# Fitting an antibody to a charged face of a helix-turn-helix protein

A surface crowded with lysines and glutamates is awkward to grip. Their flexible, charged ends are comfortable in water, so a binder must offer polar partners in exchange while covering their hydrocarbon stems. Here that surface belongs to a bacterial DNA-binding helix-turn-helix protein, and the binder is an antibody Fv.

Target sequence: MSSFGDKVKKLRKEKGWSQDEFASKIGVHGRHIGKYENGSTMPNSETVIKMAKVFEVSTDYLLLGEGNANPTSKIRDQALLKEFEIVDQMNDKDREVIKSLIDAFIKKGRMEQVLGK

Starting design: VH: EVQLLESGGGLVQPGGSLRLSCAASGFTISSYYMSWVRQAPGKGLEWVSSISGLYGNTYYADSVKGRFTISRDNSKNTLYLQMNSLRAEDTAVYYCARDGIVYVGSGSGMDVWGQGTTVTVSS VL: QAVLTQPASLSASPGASASLTCTLRSGISVGDKFIYWYQQKPGSPPQYLLRYYSDSEKQQGSGVPSRFSGSKDASANAGILLISGLQSEDEADYYCMISHEDRKVFGGGTKLTVL

Here is the predicted structure of the unmutated complex.
Amino acid sequence: MSSFGDKVKKLRKEKGWSQDEFASKIGVHGRHIGKYENGSTMPNSETVIKMAKVFEVSTDYLLLGEGNANPTSKIRDQALLKEFEIVDQMNDKDREVIKSLIDAFIKKGRMEQVLGK
Amino acid sequence: EVQLLESGGGLVQPGGSLRLSCAASGFTISSYYMSWVRQAPGKGLEWVSSISGLYGNTYYADSVKGRFTISRDNSKNTLYLQMNSLRAEDTAVYYCARDGIVYVGSGSGMDVWGQGTTVTVSS
Amino acid sequence: QAVLTQPASLSASPGASASLTCTLRSGISVGDKFIYWYQQKPGSPPQYLLRYYSDSEKQQGSGVPSRFSGSKDASANAGILLISGLQSEDEADYYCMISHEDRKVFGGGTKLTVL
Repeated sequence: MSSFGDKVKKLRKEKGWSQDEFASKIGVHGRHIGKYENGSTMPNSETVIKMAKVFEVSTDYLLLGEGNANPTSKIRDQALLKEFEIVDQMNDKDREVIKSLIDAFIKKGRMEQVLGK
Repeated sequence: EVQLLESGGGLVQPGGSLRLSCAASGFTISSYYMSWVRQAPGKGLEWVSSISGLYGNTYYADSVKGRFTISRDNSKNTLYLQMNSLRAEDTAVYYCARDGIVYVGSGSGMDVWGQGTTVTVSS
Repeated sequence: QAVLTQPASLSASPGASASLTCTLRSGISVGDKFIYWYQQKPGSPPQYLLRYYSDSEKQQGSGVPSRFSGSKDASANAGILLISGLQSEDEADYYCMISHEDRKVFGGGTKLTVL
């Protein structure tokens, strides 16, 4: 089983859809769903986009298997993403301190690369 | 800590309106599927409405469609339920729940519930 | 006809097992659904227990003891919540839930009494 096919099957089951119901939502024949889910056929890019829309997940999540299901995030480290969600809920003062610290480390890293360190 | 806190319940006459609020802490509501579930006195659970985290798609039980509107304010990390044209059968405790059913990488099911807010519709 | 049917009540002895059923309406196959289970004690919100699709596709809720388990009876078109080693604190209302036609549907609930 492919990582993509397994994920599609799991998301469909999460929605409580039969294969025929899912096929209807993305405009394909139900027979294709079985092939996508067992990995014998890979859907085209248009179909992947429709899948992402009806599942309400990112195409990166569908295609890459690991990472954030939220399409507005490119962060692959789930622990770090959870930490950033906590920082976002902090009061304005504490959040700005954390953001300044992150910025300082980013600038430090860029400086070290320029200097060959 | 992850928490949900409902407010805005009260006594209202039939045909009236109320807006319920659900303040979330410890997580970002726009990253999750969020739901309202109600329970009439002495009765079971009834799903009312959901809003998806990513696209903001809204879903309603047939019993409330056209009268209730689910929404959220991401800057306040708060979920809302605007209830219009209220009827006696809308009398219930209203729960806010974090619903991870849309993606498999988080705890699926309604894993976090608030304590509820009571709506009483009576003349 | 209700989408999900649960018996109104069930009694069992401490230390025994209780098998709570959640029967799907004709036309909806239990094989196509995750069955979600919730526990509710008086005066409290519901608590998520677990979900079950198959033995390879199931999830236990955080902090939920392993003596709670899910299964399906395909011949009865039903989901099953098994509670083994019953304790007095297991006395509660139990609800099943499915996603169906983009809606969430709860059963009517079963009151479990531990005598």

All structures and outcomes here are computational predictions, and none has been measured. H: and L: mark the antibody's heavy and light chains, and target residues have no prefix. Numbering is sequential along each chain.

At the start, H:S52, H:N57 and H:Y59 hydrogen bond to E56 in a target loop. The light chain forms salt bridges from L:R51 to E14, L:E57 to K13 and L:D102 to K25.

## Step 1

Q: How does H:S108->Y/L:E57->D compare with the starting design?

A: It ranks lower, so the start remains the running best. H:S108 in CDR-H3 has no stable contact, while L:E57 in CDR-L2 pairs with K13. Aspartate keeps the charge but shortens the reach, which may strain that pairing. The variant cannot be placed reliably, however, so neither edit can be blamed alone.

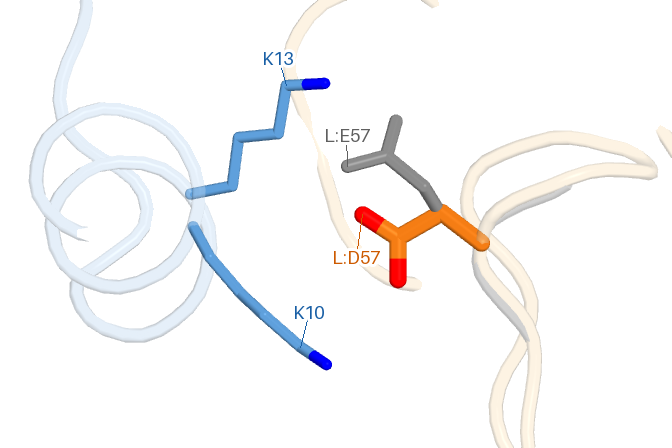
L:E57->D on the earlier pose near K10 and K13, with the old side chain gray, the new one orange and target residues blue. The close-ups each come from a single predicted structure, whose polar contacts are dashed; some don't hold up in repeat predictions, and the text doesn't count them.

## Step 2

Q: What comes of H:I101->L/L:S99->V/L:E101->S?

A: This design ranks higher and becomes the running best. In CDR-L3, L:S99 only grazes E14, K15 and G16, whereas valine rests against K15 in a shifted pose. L:S101 brushes E21, where glutamate had no lasting contact, and H:L101 gives up isoleucine's faint touch on E14. Covering the lysine's stem and removing an acid near E21 could both help, but their effects are not separated.

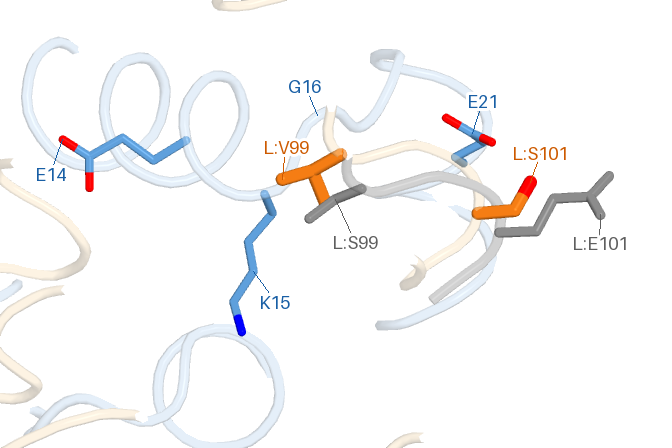
L:S99->V/L:E101->S with E14, K15, G16 and E21.

## Step 3

Q: What does L:E57->D do by itself?

A: It ranks lower than the running best. The shorter acid pairs with K10 instead of K13 as the pose moves. L:D32 picks up K13 and L:F34 meets K10, but the positive L:R51 also comes close to K10. Keeping the charge is apparently not enough, and glutamate's extra length may matter.

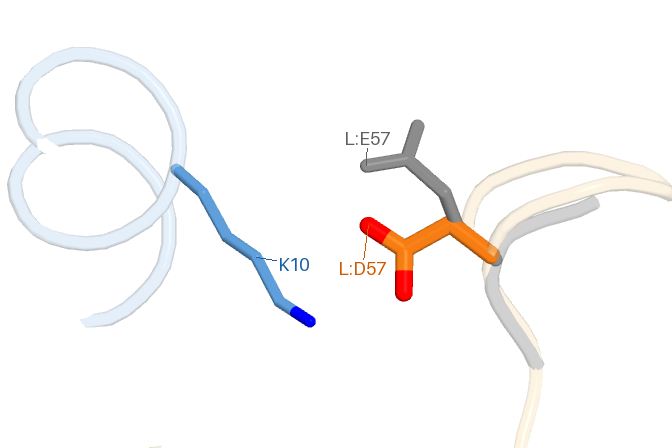
L:E57->D beside K10, with the old binder laid onto the new pose.

## Step 4

Q: Where does H:Y103->L/H:S106->R/L:E57->M land?

A: It ranks far lower. In the running best, H:Y103 lightly touches Y61, H:S106 lightly touches E14, and L:E57 pairs with K13. Neutral methionine cannot form that salt bridge, a plausible cost, though no dependable pose shows what the new residues do.

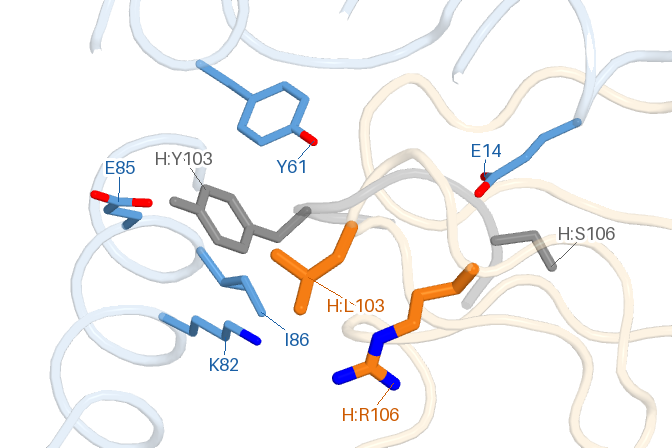
H:Y103->L/H:S106->R on the earlier pose, with E14, Y61, K82, E85 and I86.

## Step 5

Q: How does H:V104->Y/H:S106->K/L:V99->D fare?

A: The combination ranks lower. Larger side chains replace H:V104, which skims L11 and Y61, and H:S106, which skims E14. An acid replaces the valine lying against K15. Although the new charges look complementary to E14 and K15, crowding or lost nonpolar contact may outweigh them. The variant's placement is uncertain.

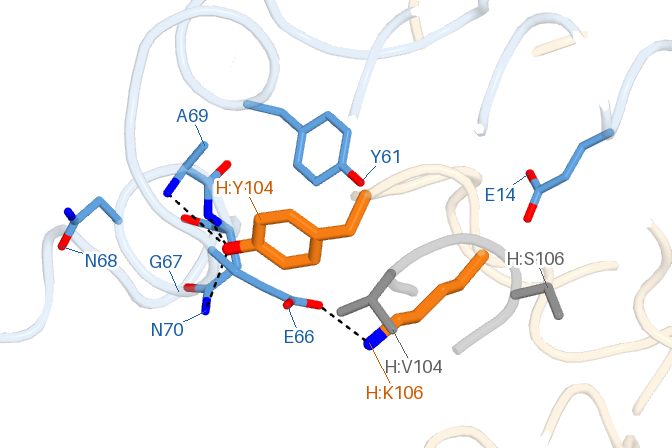
H:V104->Y/H:S106->K with E14, Y61 and the stretch from E66 to N70.

## Step 6

Q: What happens with L:F34->I/L:Y53->K/L:V99->E?

A: The result ranks far lower. Beforehand, L:F34 lies against K13 and E14, L:Y53 against K13, and L:V99 against K15. The edits remove both rings and put a positive charge where tyrosine met a lysine. Poorer cover for the target's side-chain stems is a reasonable guess, with no trustworthy pose to confirm it.

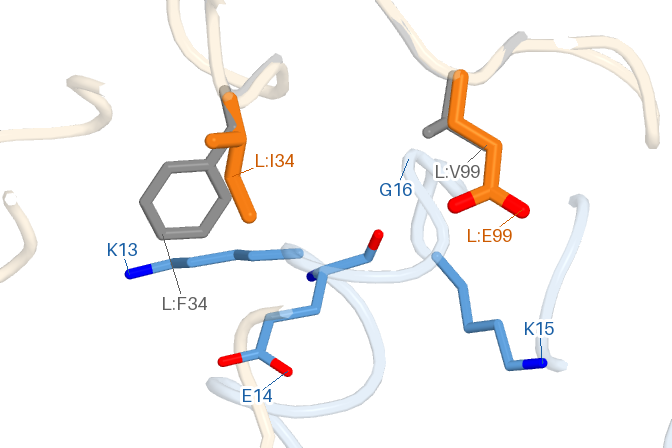
L:F34->I/L:V99->E on the earlier pose, with K13, E14, K15 and G16.

## Step 7

Q: What is the effect of H:Y59->A/L:Y53->T?

A: Trimming these tyrosines ranks lower. Alanine loses the hydrogen bond to E56, and threonine loses the packing against K13. In the altered pose, H:Y103 gains a backbone hydrogen bond with E56, but L:E57 leaves K13 to lie against K10, and L:R51 nears that same positive residue. The smaller side chains seem unable to reach their former partners.

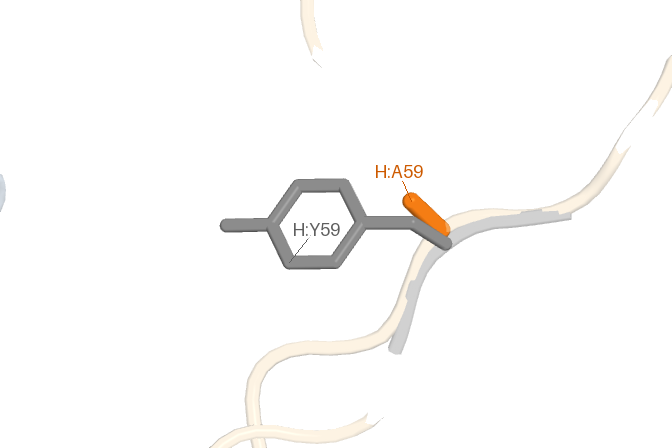
H:Y59->A, with the old binder laid onto the new pose.

## Step 8

Q: How does H:S52->R/H:L54->W/L:F34->Y rank?

A: Far lower than the running best. In CDR-H2, H:S52 hydrogen bonds to E56 and H:L54 just reaches it, so arginine and tryptophan may overfill this spot. Tyrosine also adds a hydroxyl to the ring that covers K13 and E14. The prediction settles on no clear arrangement, leaving the cause open.

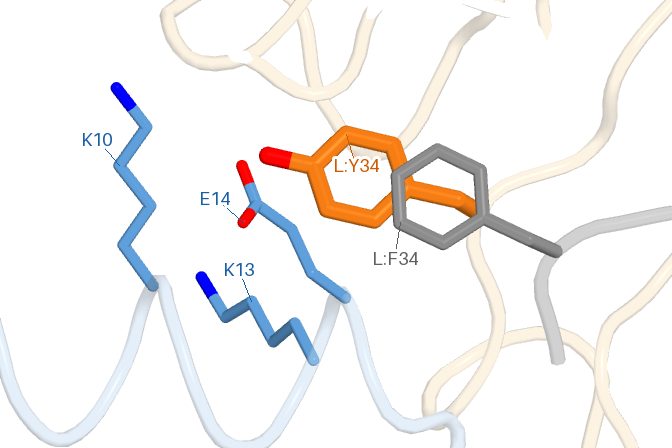
L:F34->Y with K10, K13 and E14.

## Step 9

Q: What follows from H:N57->W/H:Y103->H/L:E57->R?

A: This variant ranks far lower. It removes an asparagine that both hydrogen bonds to and rests against E56, changes the ring grazing Y61, and reverses the charge facing K13. Repulsion and a poorer fit around E56 are plausible, although the new contacts cannot be established.

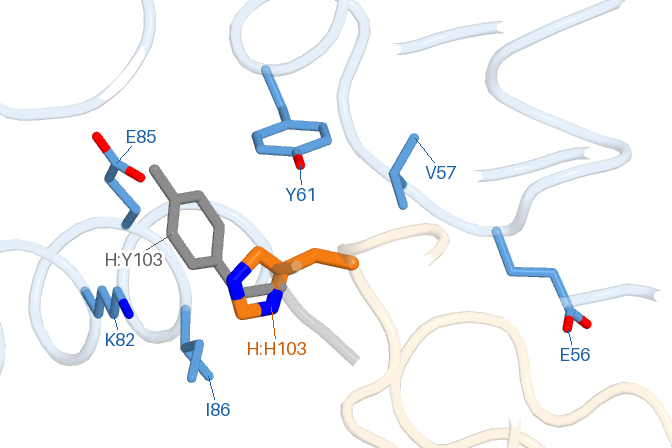
H:Y103->H on the earlier pose, with target residues including E56, V57 and Y61.

## Step 10

Q: What does L:K33->Y bring?

A: It ranks higher and is carried forward. In CDR-L1, lysine hydrogen bonds to the G16 backbone, while tyrosine finds no lasting partner, so local contacts do not explain the gain. As the pose shifts, the H:Y103 backbone bonds to the backbones of E56 and S58, L:D32 takes over K13 from L:E57, and H:Y59 loses its bond to E56. The benefit may come indirectly from this rearrangement.

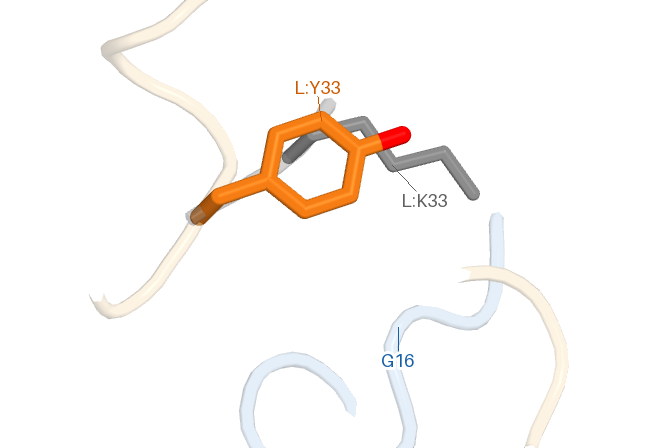
L:K33->Y beside G16.

## Step 11

Q: How does the design respond to L:D102->E?

A: It ranks lower. Both acids hydrogen bond to W17, form a salt bridge with K25 and pair backbone to backbone with K15. Only aspartate also sits against W17, and the pose moves with glutamate. The shorter side chain probably allows a snugger fit.

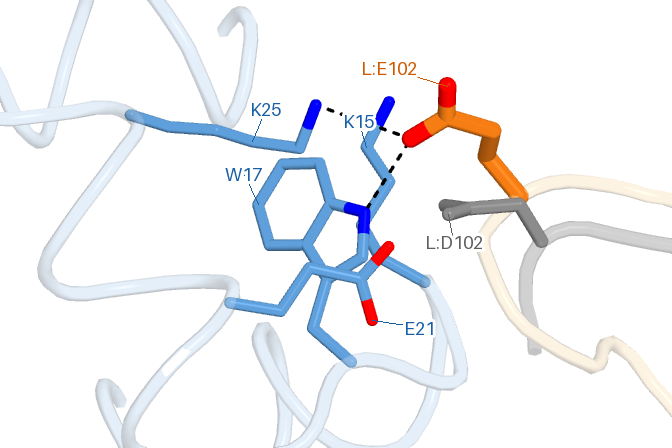
L:D102->E with K15, W17, E21 and K25.

## Step 12

Q: Where does H:T28->N/H:Y103->L/H:S106->I stand?

A: It ranks far lower. H:L103 keeps backbone pairing with S58 but not E56, and neighbouring H:V104 comes away from Y61. H:I106 loses serine's light contact with K10 and E14. H:N28 gains only glancing contact with D88, Q89, M90 and R95, where threonine had no regular partner. Together, these changes suggest a less well seated CDR-H3.

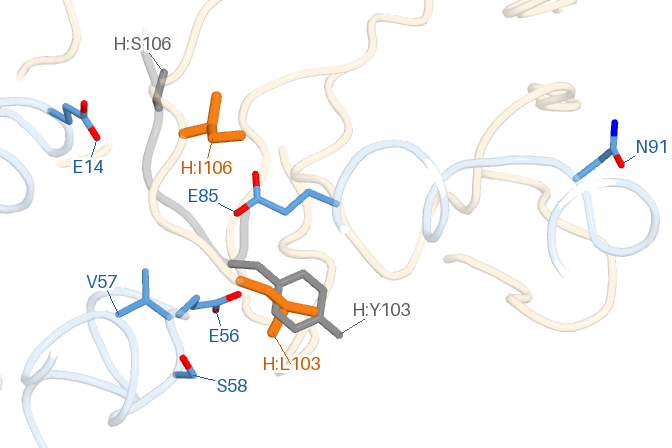
H:Y103->L/H:S106->I with target residues including E14, E56, V57 and S58.

## Step 13

Q: What results from H:V102->R/L:D32->W?

A: The pair ranks far lower. Arginine loses valine's slight touch on E56, and tryptophan merely grazes K13, where aspartate formed a salt bridge. The pose shifts, L:E57 switches from K10 to K13, and H:Y103 loses its backbone bond with E56. Either the lost charge pairing or the disturbed loop could contribute.

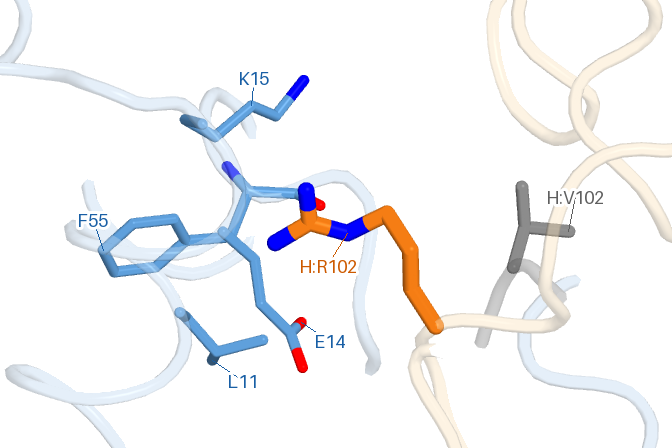
H:V102->R with L11, E14, K15 and F55, the old binder laid onto the new pose.

## Step 14

Q: How does H:S31->F/H:S108->Y compare?

A: It ranks higher and becomes the running best. Where serine had no stable contact, H:Y108 lies against E14 and K15 and hydrogen bonds to K15. Neither H:S31 nor H:F31 engages the target consistently, and H:Y55 leaves K53 as the pose adjusts. The tyrosine's ring and hydroxyl offer a plausible explanation, though the edit is not isolated. It also appears in the lower-ranking step 1, where L:E57->D or the different background may account for the contrast.

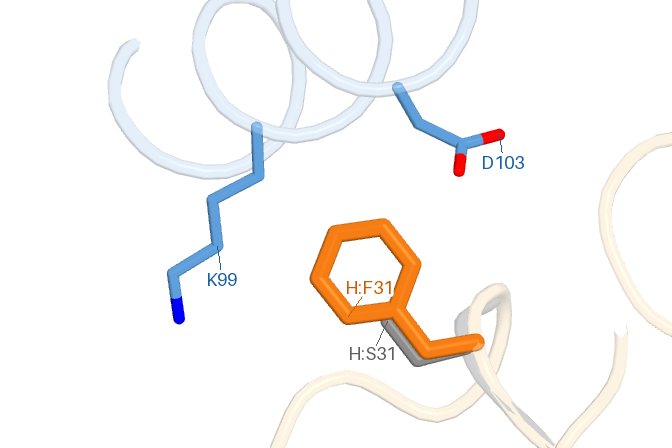
H:S31->F with K99 and D103, the old binder laid onto the new pose.

## What this target wants

The step 14 design is the overall best, carrying H:S31->F/H:I101->L/H:S108->Y/L:K33->Y/L:S99->V/L:E101->S. It ranks far higher than the start, and its interface is predicted with moderate confidence.

Final design: VH: EVQLLESGGGLVQPGGSLRLSCAASGFTISFYYMSWVRQAPGKGLEWVSSISGLYGNTYYADSVKGRFTISRDNSKNTLYLQMNSLRAEDTAVYYCARDGLVYVGSGYGMDVWGQGTTVTVSS VL: QAVLTQPASLSASPGASASLTCTLRSGISVGDYFIYWYQQKPGSPPQYLLRYYSDSEKQQGSGVPSRFSGSKDASANAGILLISGLQSEDEADYYCMIVHSDRKVFGGGTKLTVL

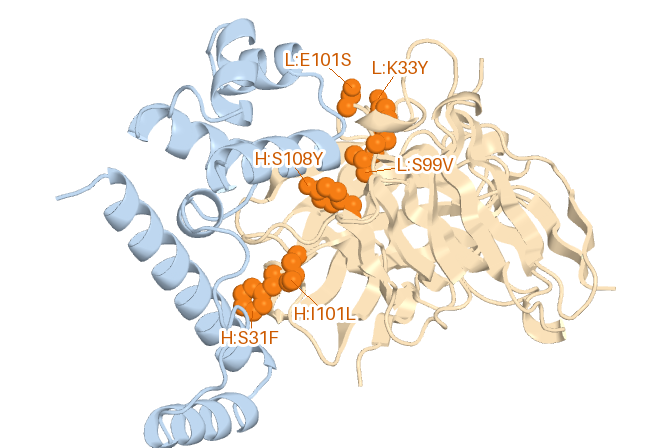
The whole final complex, with the target pale blue, the binder pale orange and side chains that differ from the start as orange spheres.

Around E56, the predictions favor neutral hydrogen-bond donors: H:Y33, H:S52, H:N57 and H:Y59, whose bond is present again in the final model. H:Y103 adds backbone pairing with E56 and S58, while H:V104 covers Y61.

Along K10, K13, E14 and K15, they favor aromatic or nonpolar cover from L:F34, L:Y53, L:V99 and H:Y108, bordered by matching charges: L:D32 for K13, L:R51 for E14 and L:E57 for K10. Nearby, L:S101 hydrogen bonds to E21, and L:D102 engages W17 and K25. Single edits support the longer acid at L:57, the shorter acid at L:102, and tyrosine over lysine at L:33.

The predictions argue against treating aspartate and glutamate as interchangeable. Less directly, since those edits come in groups, they also disfavor crowding E56 with bulky residues, removing interface rings, placing an acid at L:99 and adding positive charges to CDR-H3.